# Fitting an antibody to a lysine-bearing loop of resistin

A lysine sat at the centre of this site on resistin from elapid snakes, in a loop between a proline and an isoleucine. The starting binder, an antibody Fv, reached it with both chains.

Target sequence: LPTFHLVCKTVSGQGAFATCPSGYLPTSCVCGMGCASWDIRQNSICNCQCPKIDRTSAWCCKVSFN

Starting binder: VH: EVKLVESGGGLVKPGGSLKLSCAASGFTDSYYLMSWVRQTADKRLEWVASINNGGNTFYSGSVKGRFTISRDIARNILYLQMSSLRSEDTAMYYCARDKNYTRLFEYWGQGTLVTVSA VL: DVVVTQTPLSLPVSLGDQASISCRSSQSLLDDEGNNYLEWYLQKPGQSPKLLIYKASNRASGVPDRFSGSGSGTDFTLKISRVEAEDLGVYYCFQDYGGTLTFGGGTKLEIK

Backbone model:
């Protein structure tokens, strides 16, 4: 059987956006200032949807085959 | 000298509409957030709406669906389109702006009075 | 929704006295990096509000050092070490944690 694993890293941006690098997809987003409202745009961008937001982090993952 | 000047307030009947403007002048720095904050006669302050430098808009629950915040970037004007006005919307409406992306209400205008009365 | 409650509602003082104003939040305003998202504003008679303190304890530009903020989590205090006439007005605490933006009910600092 083919084997695989996720290769993941955190990408952070100041403000309301963090963008995953090419080849990675955001699986979740973390927002500063206690913001719990976010969405993923264009399959690559975490967008934190609070009026005052200082930082956005994206958990960016890709599948890697052994 | 930096300055925020609100205008467009007045007397309006319930169910009516009004559009507020806030002209920003003298600013040489960038901002993250521009906001409307209102103050009722009992001196309580309430955040109303904000727009960030990316154009995303945010509203308090008390005004969502009735008010629309917008801006004219080239003219440095912030707007608040108010519709379906209610007596509880009676307040002094302030425009507020941060300084260098601090996200704080560091600059305030003088306010413009909106009165909603039958 | 996060509620912030100020006490007292009215604080009469003599010039030169120390003043202390309390703000209590219904939820913690402390994030995992140690920041407390609480601000203090002063509105002098006939003027717009002005920022005094941000992140619980940092003075804004131009704010005299007789103003100090302290506290963490849910309990916060603004102290004025020696009240001057220019300090009179209404003080508001303000929270901006969790995507809701809420002012306290205000504390009027006035001469007794």
């Amino acid at each position: 059987l083919p084997t695989f694993h996720l290769v993941c890293k955190t990408v952070s941006g100041q403000g309301a956006f963090a963008t995953c690098p090419s080849g990675y997809l955001p699986t979740s987003c973390v927002c500063g200032m206690g913001c719990a409202s976010w969405d993923i745009r264009q399959n690559s961008i975490c967008n934190c949807q609070c009026p005052k937001i200082d930082r956005t982090s994206a958990w960016c993952c890709k599948v890697s085959f052994n | 000298e930096v300055k925020l000047v609100e205008s467009g307030g007045g007397l309006v009947k319930p169910g009516g509409s009004l559009k507020l403007s806030c002209a920003a002048s003298g600013f040489t720095d960038s901002y993250y957030l521009m906001s409307w904050v209102r103050q009722t006669a009992d001196k309580r302050l309430e955040w109303v709406a904000s727009i960030n430098n990316g154009g995303n808009t945010f509203y308090s629950g008390s005004v969502k669906g009735r008010f629309t915040i917008s801006r004219d970037i080239a003219r440095n004007i912030l707007y608040l389109q108010m519709s379906s006005l209610r007596s509880e919307d009676t307040a002094m409406y302030y425009c507020a702006r941060d300084k260098n992306y601090t996200r704080l209400f560091e600059y305030w205008g003088q306010g413009t009075l909106v009165t909603v009365s039958a | 929704d996060v509620v912030v409650t100020q006490t007292p509602l009215s604080l009469p003082v003599s010039l030169g006295d120390q003043a202390s104003i309390s703000c209590r939040s219904s939820q913690s305003l402390l994030d995992d990096e140690g920041n407390n998202y609480l601000e203090w504003y002063l509105q002098k008679p006939g003027q717009s509000p002005k920022l005094l303190i941000y992140k619980a304890s940092n003075r804004a530009s131009g704010v005299p050092d007789r103003f100090s903020g302290s506290g963490s989590g849910t309990d916060f205090t603004l102290k004025i070490s020696r009240v001057e006439a220019e300090d009179l007005g209404v003080y508001y605490c303000f929270q901006d944690y969790g995507g809701t933006l809420t002012f306290g009910g205000g504390t009027k600092l006035e001469i007794k």

Every structure and binding effect here was computed, and none was measured. Numbering runs sequentially along each chain.

That lysine, Lys52, formed salt bridges with light-chain Glu39 and Asp96. A script made each design by swapping residues in the best one so far, the incumbent.

## Around the lysine loop and Met33

The first design combined heavy-chain Arg103Gly with light-chain Tyr37Leu and Tyr97Phe. The arginine had touched resistin's Lys52, Ile53 and Asp54, and both tyrosines its Met33. For this variant, we'd expect weaker binding than the incumbent's. No reliable pose emerged to explain why.

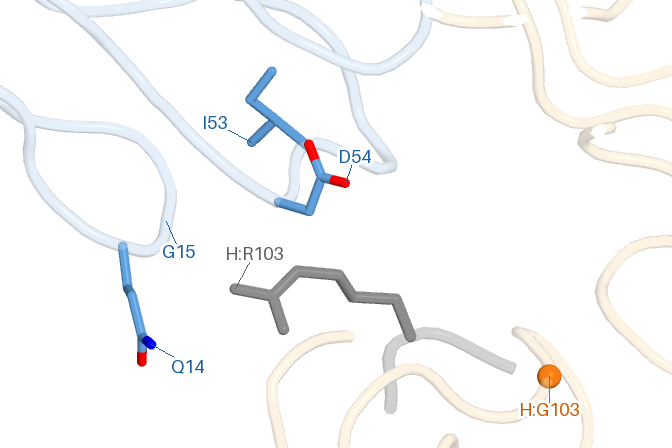
Heavy-chain Arg103Gly near Ile53 and Asp54, with the old side chain gray, the new one orange and target residues blue. Each close-up shows one of several predicted models, with close polar atoms joined by dashes; the text counts only contacts that most of the models share.

Next came heavy-chain Asn56Ala, Phe58Trp and Phe105Leu with light-chain Gly99Phe. Phe58 had covered target residues Gln49 to Pro51, and Phe105 had met Lys52, while the other two only grazed resistin. The model suggested far lower affinity. It could not place the binder, though crowding near the target's Pro51 seemed plausible.

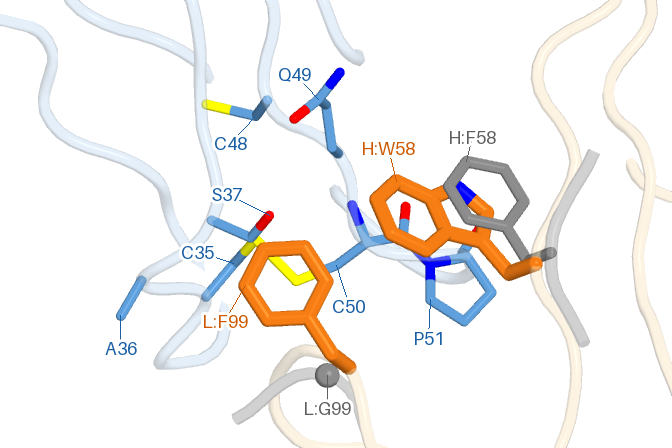
Heavy-chain Phe58Trp and light-chain Gly99Phe, overlaid beside target Gln49, Cys50 and Pro51.

Heavy-chain Phe58His and Phe105Trp, with light-chain Tyr37Ile and Gly99Glu, revisited those two phenylalanines and removed Tyr37's hydrogen bond to target Asp54. The thing to know is that they weakened the predicted interaction. With four swaps and an uncertain pose, none could be singled out.

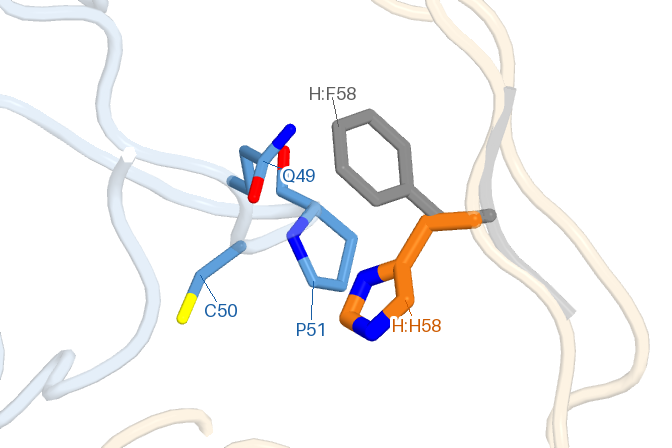
Heavy-chain Phe58His, overlaid beside target Gln49, Cys50 and Pro51.

A smaller design paired heavy-chain Asn53His, at a position without steady contacts, with light-chain Tyr37Leu, where the tyrosine had met resistin's Met33 and Asp54. The prediction marked it as affinity-lowering. Leucine's side chain cannot hydrogen-bond, but without a dependable structure the cause stayed open.

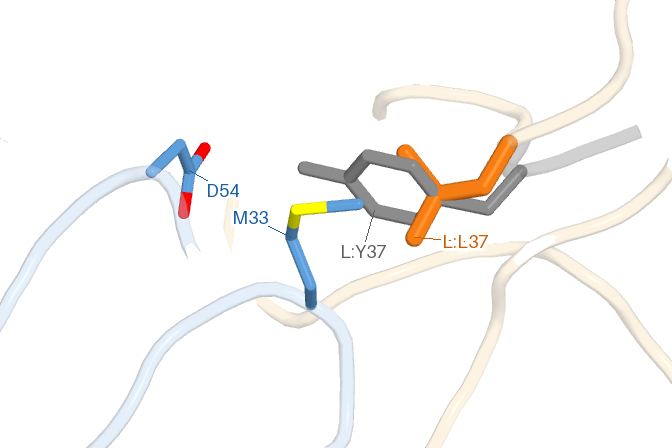
Light-chain Tyr37Leu beside target Met33 and Asp54.

Heavy-chain Phe58Ile then joined light-chain Gly98Asp and Gly99Asn. Gly98 had bonded backbone to backbone with target Met33, and the other two had bordered Pro51. Here predicted binding suffered badly, and the pose was unresolved. Glycine permits unusual backbone turns, so replacing two may have distorted the light-chain loop.

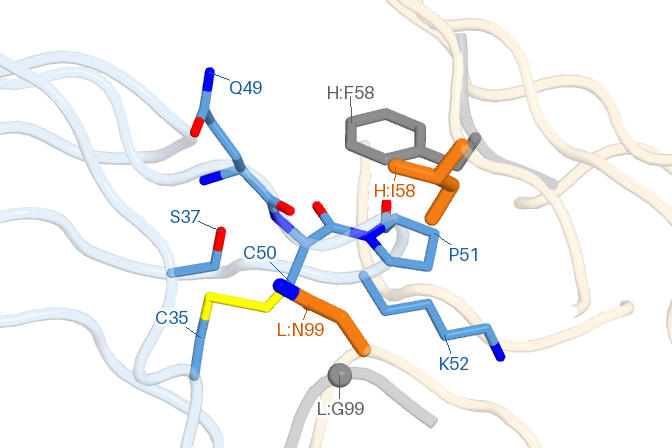
Heavy-chain Phe58Ile and light-chain Gly99Asn, overlaid near target residues Gln49 to Lys52.

Light-chain Gly98Ser, Gly99Ala and Tyr37Pro changed the same glycines and the tyrosine on target Met33, while heavy-chain Asn56Ser shortened a residue skimming resistin's Phe17, Arg41 and Asn47. Basically, this pushed modelled binding downward. No clear pose resulted, though proline and the lost glycines could both have altered loop shape.

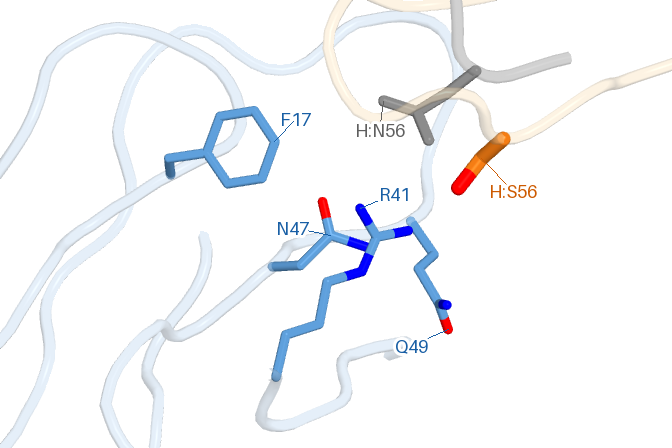
Heavy-chain Asn56Ser near target Phe17, Arg41 and Asn47.

Heavy-chain Arg103Gly and light-chain Tyr37Leu returned as a pair, replacing two side chains that had touched target Asp54. We'd expect binding on par with that of the incumbent, which stayed. Leu37 still rested on resistin's Met33, and Gly103 just brushed Lys52. New contacts, including a hydrogen bond from heavy-chain Asn56 to target Asn47, perhaps offset the losses.

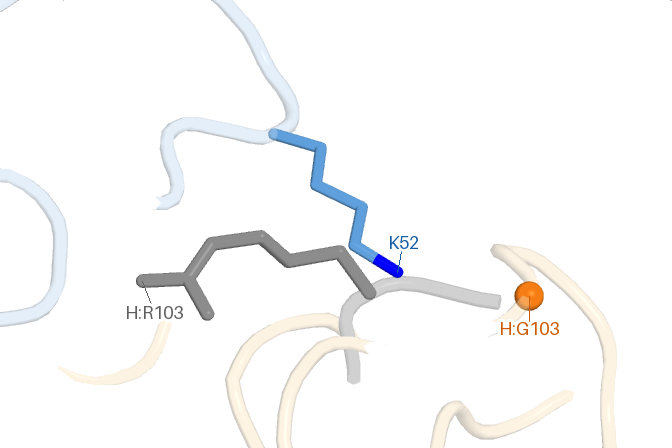
Heavy-chain Arg103Gly near target Lys52, with the old binder overlaid on the new pose.

Heavy-chain Asn53His, still without a steady partner, was then paired with light-chain Tyr97Phe, where the tyrosine had lain against target Met33 and Gly34. The model suggested lower affinity and gave no trustworthy pose. Tyr97Phe alone separated the first design from the neutral pair just described, so the tyrosine's hydroxyl probably mattered.

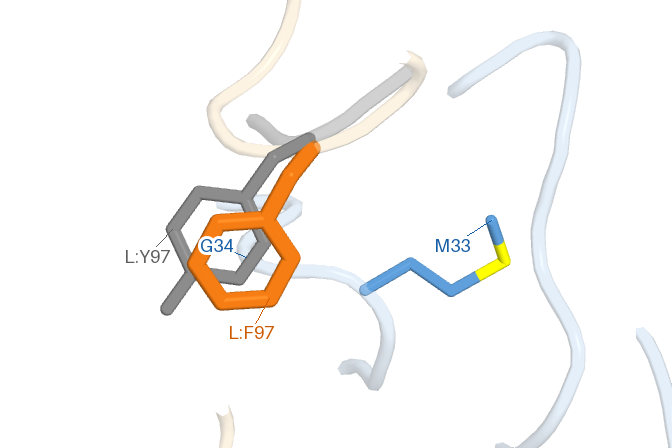
Light-chain Tyr97Phe, overlaid beside target Met33 and Gly34.

Heavy-chain Leu33Gly and Arg103Gly stripped away two side chains that had together spanned target residues Pro51 to Asp54. Predicted binding improved, and this design became the incumbent.

Gly33 made no steady contact, but Gly103 kept the backbone hydrogen bond to resistin's Lys52. Heavy-chain Ser50 now met target Pro51, and heavy-chain Asn52 hydrogen-bonded to the backbone of target Cys48 and Cys50, although both salt bridges to the lysine disappeared. Removing bulk may have let the heavy chain settle closer, with neither swap separately creditable.

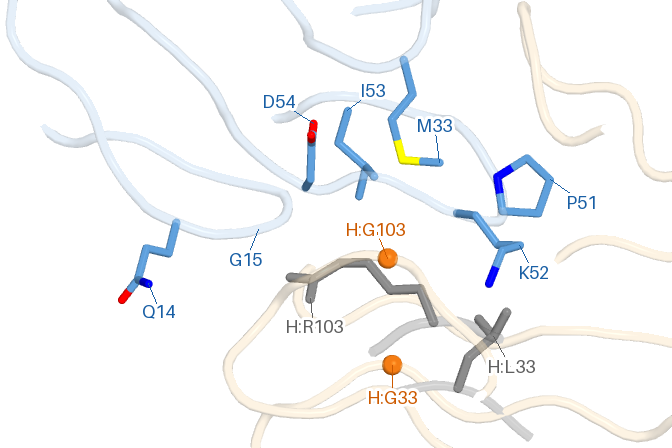
Heavy-chain Arg103Gly and Leu33Gly around target Pro51, Lys52, Ile53 and Asp54.

On that background came heavy-chain Thr102Val and light-chain Tyr97Phe. The threonine had grazed resistin's Met33 and Asp54, and the tyrosine had covered Met33 and Gly34. The point here is that the computed interaction weakened sharply. Val102 gained a backbone hydrogen bond to target Lys52 and Phe97 kept the ring's contacts, but heavy-chain Phe105 and light-chain Phe94 both left the lysine. Disturbed packing around it may have been the cost.

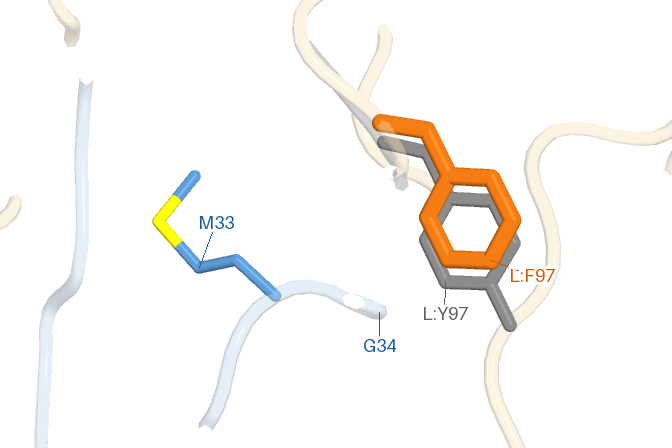
Light-chain Tyr97Phe against target Met33 and Gly34.

## Toward Ala16, Phe17 and Arg41

The next design combined heavy-chain Gly33Leu and Gly54Tyr with light-chain Tyr97Phe. Gly33 had lacked steady contacts, Gly54's backbone had hydrogen-bonded to target Arg41, and Tyr97 had remained on Met33 and Gly34. The prediction classed it as strongly affinity-lowering, with no settled pose. The restored leucine and the missing hydroxyl were both suspects.

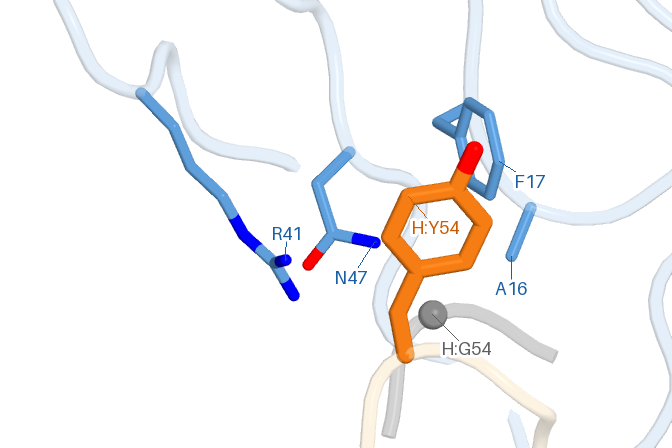
Heavy-chain Gly54Tyr, overlaid near target Phe17, Arg41 and Asn47.

Heavy-chain Gly54Tyr was also tried with heavy-chain Asn53His and light-chain Asp96Gly. By now Asn53 lay against resistin's Gly15 and Ala16, bonding to the latter's backbone, while Asp96 touched its Met33 and Lys52. Basically, these swaps pushed predicted binding upward, and all three were carried forward.

His53 kept the asparagine's contacts and added target Ile53. Tyr54 spread across resistin's Phe17, Arg41 and Asn47, while Gly96 scarcely reached Met33. An aromatic ring suits both a phenylalanine and arginine's flat charged group, so broader packing probably helped. Both heavy-chain swaps had appeared in losing designs, a reminder that a swap's company matters.

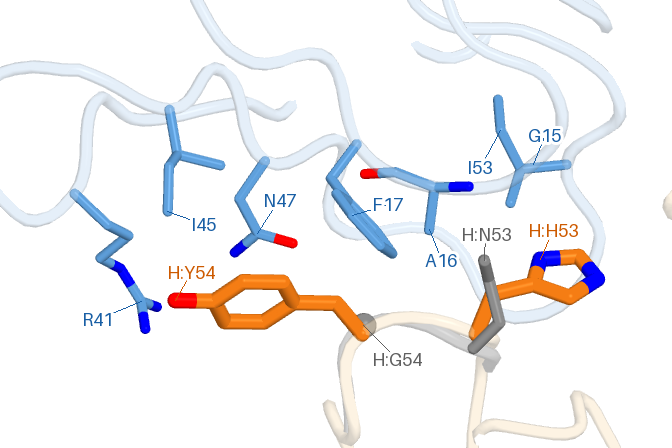
Heavy-chain Asn53His and Gly54Tyr among target Ala16, Phe17, Arg41, Asn47 and Ile53.

Heavy-chain Tyr54Gly, Tyr101Ser and Gly103Arg followed. Tyr54 had covered that Phe17 patch, Tyr101 had rested on target Gln14 and Gly15, and Gly103 had bonded to Lys52. We'd expect binding far weaker than the incumbent's. Gly54 and Ser101 made only glancing contacts, and Arg103 found no steady partner. Losing two packed rings and a hydrogen bond likely explained the drop.

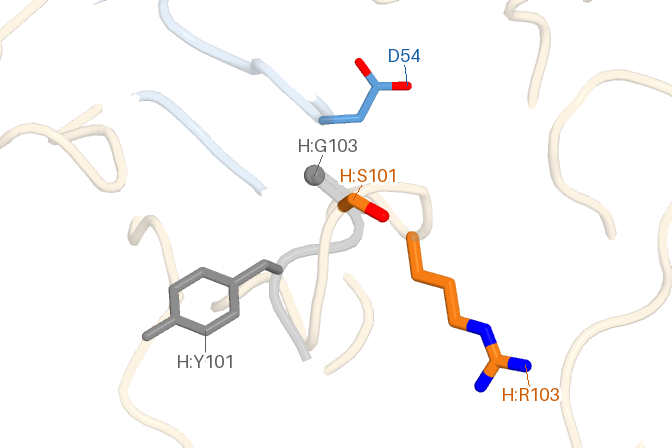
Heavy-chain Gly103Arg and Tyr101Ser near target Asp54, with the old binder overlaid on the new pose.

Heavy-chain His53Arg came with light-chain Glu33Asp and Tyr97Lys. The histidine had contacted resistin's Gly15, Ala16 and Ile53, the tyrosine its Met33 and Gly34, and the glutamate nothing consistently. The model suggested much lower affinity and could not settle on a pose. Long, positively charged side chains may have fitted poorly where rings had met largely nonpolar surface.

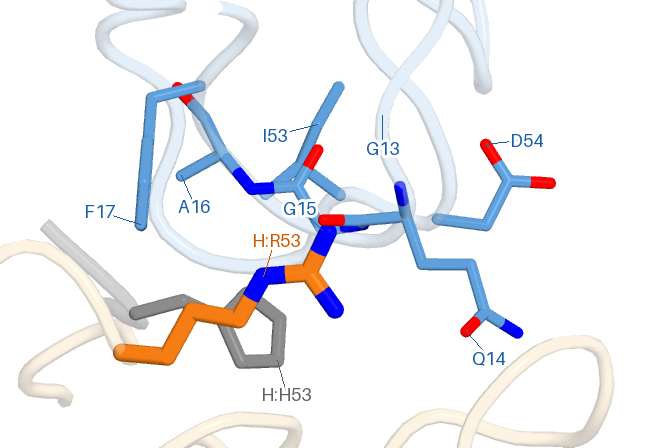
Heavy-chain His53Arg, overlaid near target Gly15, Ala16 and Ile53.

## Across Pro51, Phe17 and Met33

Light-chain Asp31Gln and Gly99Ala changed one residue without steady contacts and another that skimmed target Cys50 and Pro51. Modelled binding suffered severely. No convincing pose emerged, and those sparse contacts did not explain the loss, although every design replacing Gly99 had fared worse.

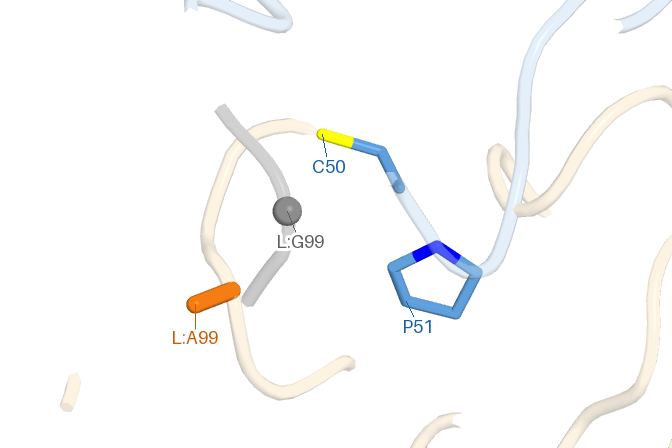
Light-chain Gly99Ala, overlaid beside target Cys50 and Pro51.

Another design combined heavy-chain Tyr54Leu and Tyr101Arg with light-chain Gly96Trp and Leu101Phe. The tyrosines had covered resistin's Phe17 and Gln14 patches, the glycine had grazed Met33, and the leucine had pressed against Pro51 and Lys52. The thing to know is that the predicted interaction weakened greatly. With the pose uncertain, lost ring contacts and crowding near the lysine were only guesses.

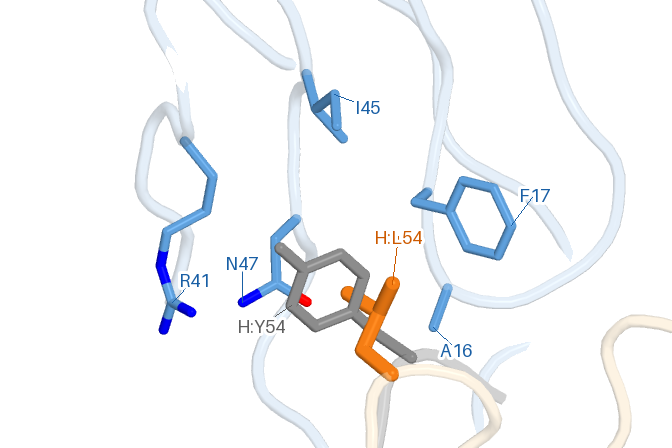
Heavy-chain Tyr54Leu, overlaid near target Phe17, Arg41 and Asn47.

Heavy-chain Tyr54Thr and Phe105Gln then accompanied light-chain Tyr37Phe and Phe94Tyr. Both original phenylalanines had flanked target Lys52, while Tyr54 had covered the Phe17 patch and Tyr37 had met Met33. This variant was computed to be strongly affinity-lowering.

Thr54 touched resistin's Ala16 and Phe17 and hydrogen-bonded to Asn47, but missed Arg41. Phe37 stayed on the methionine, whereas Gln105 and Tyr94 hardly reached the lysine. Heavy-chain Asn52 and Asn56 each lost a hydrogen bond, so the damage was probably shared.

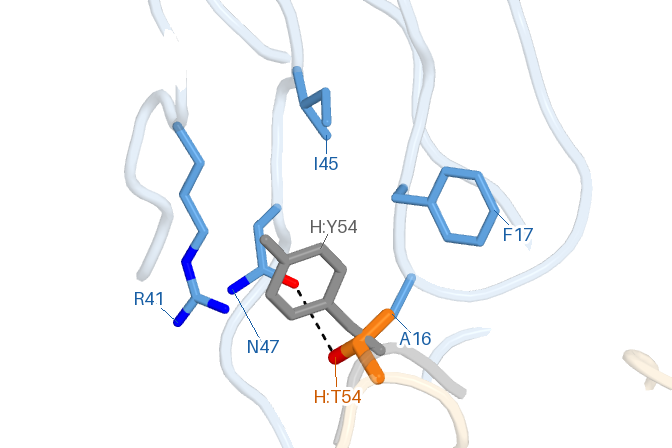
Heavy-chain Tyr54Thr among target Ala16, Phe17, Arg41 and Asn47.

Heavy-chain Tyr32Ser, Met34Thr and Phe105Met came with light-chain Tyr37Leu. The first two positions had lacked steady contacts, Phe105 had leaned on target Lys52, and Tyr37 on target Met33. Basically, this pushed expected binding upward, giving a new incumbent.

Leu37 kept the nonpolar contact with the methionine, Met105 only brushed the lysine, and Ser32 and Thr34 found no steady partners. Heavy-chain Asn56 gained packing on target Gln49, while heavy-chain Trp47 lost target Pro51 and light-chain Tyr97 lost target Met33. These contacts did not clearly explain the gain.

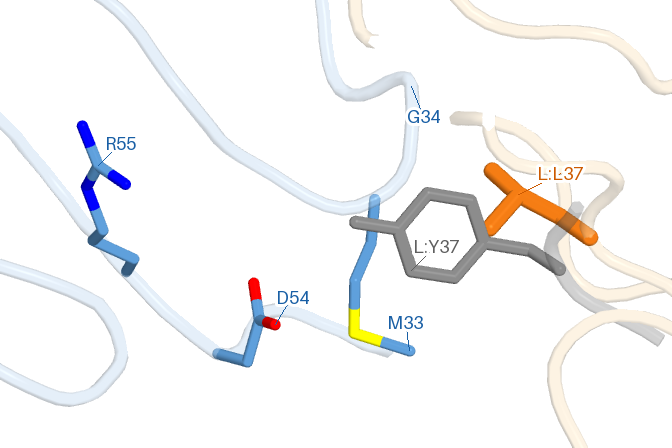
Light-chain Tyr37Leu near target Met33, Gly34, Asp54 and Arg55.

## The whole interface

That design was the best overall, with a confidently modelled interface and predicted binding far stronger than at the start.

Final binder: VH: EVKLVESGGGLVKPGGSLKLSCAASGFTDSYSGTSWVRQTADKRLEWVASINHYGNTFYSGSVKGRFTISRDIARNILYLQMSSLRSEDTAMYYCARDKNYTGLMEYWGQGTLVTVSA VL: DVVVTQTPLSLPVSLGDQASISCRSSQSLLDDEGNNLLEWYLQKPGQSPKLLIYKASNRASGVPDRFSGSGSGTDFTLKISRVEAEDLGVYYCFQGYGGTLTFGGGTKLEIK

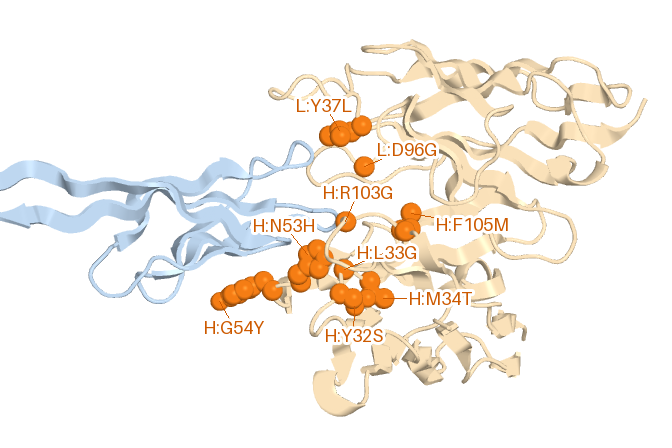
The final complex, with resistin pale blue, the binder pale orange and side chains that differ from the start as orange spheres.

So what did this target want? The predictions favored a heavy-chain loop carrying much of the interface. Its Asn52 and His53 offered hydrogen bonds to resistin's backbone, and its Asn56 bonded to target Asn47. Heavy-chain aromatics supplied the packing: Tyr54 on the target's Phe17 and Arg41, Phe58 along Gln49 to Pro51, and, from another loop, Tyr101 on Gln14 and Gly15.

Around target Lys52, they favored glycine at heavy-chain positions 33 and 103, nonpolar packing from light-chain Phe94 and Leu101, and one salt bridge from light-chain Glu39, present again in the final complex. Leucine at light-chain position 37 sufficed for target Met33.

The predictions disfavored designs that replaced light-chain Tyr97, Gly98 or Gly99, heavy-chain Phe58, or heavy-chain Tyr54 once it was installed. Those swaps always came with others, so the advice is tentative: keep the rings that cover resistin's surface, and leave the light-chain loop its glycines.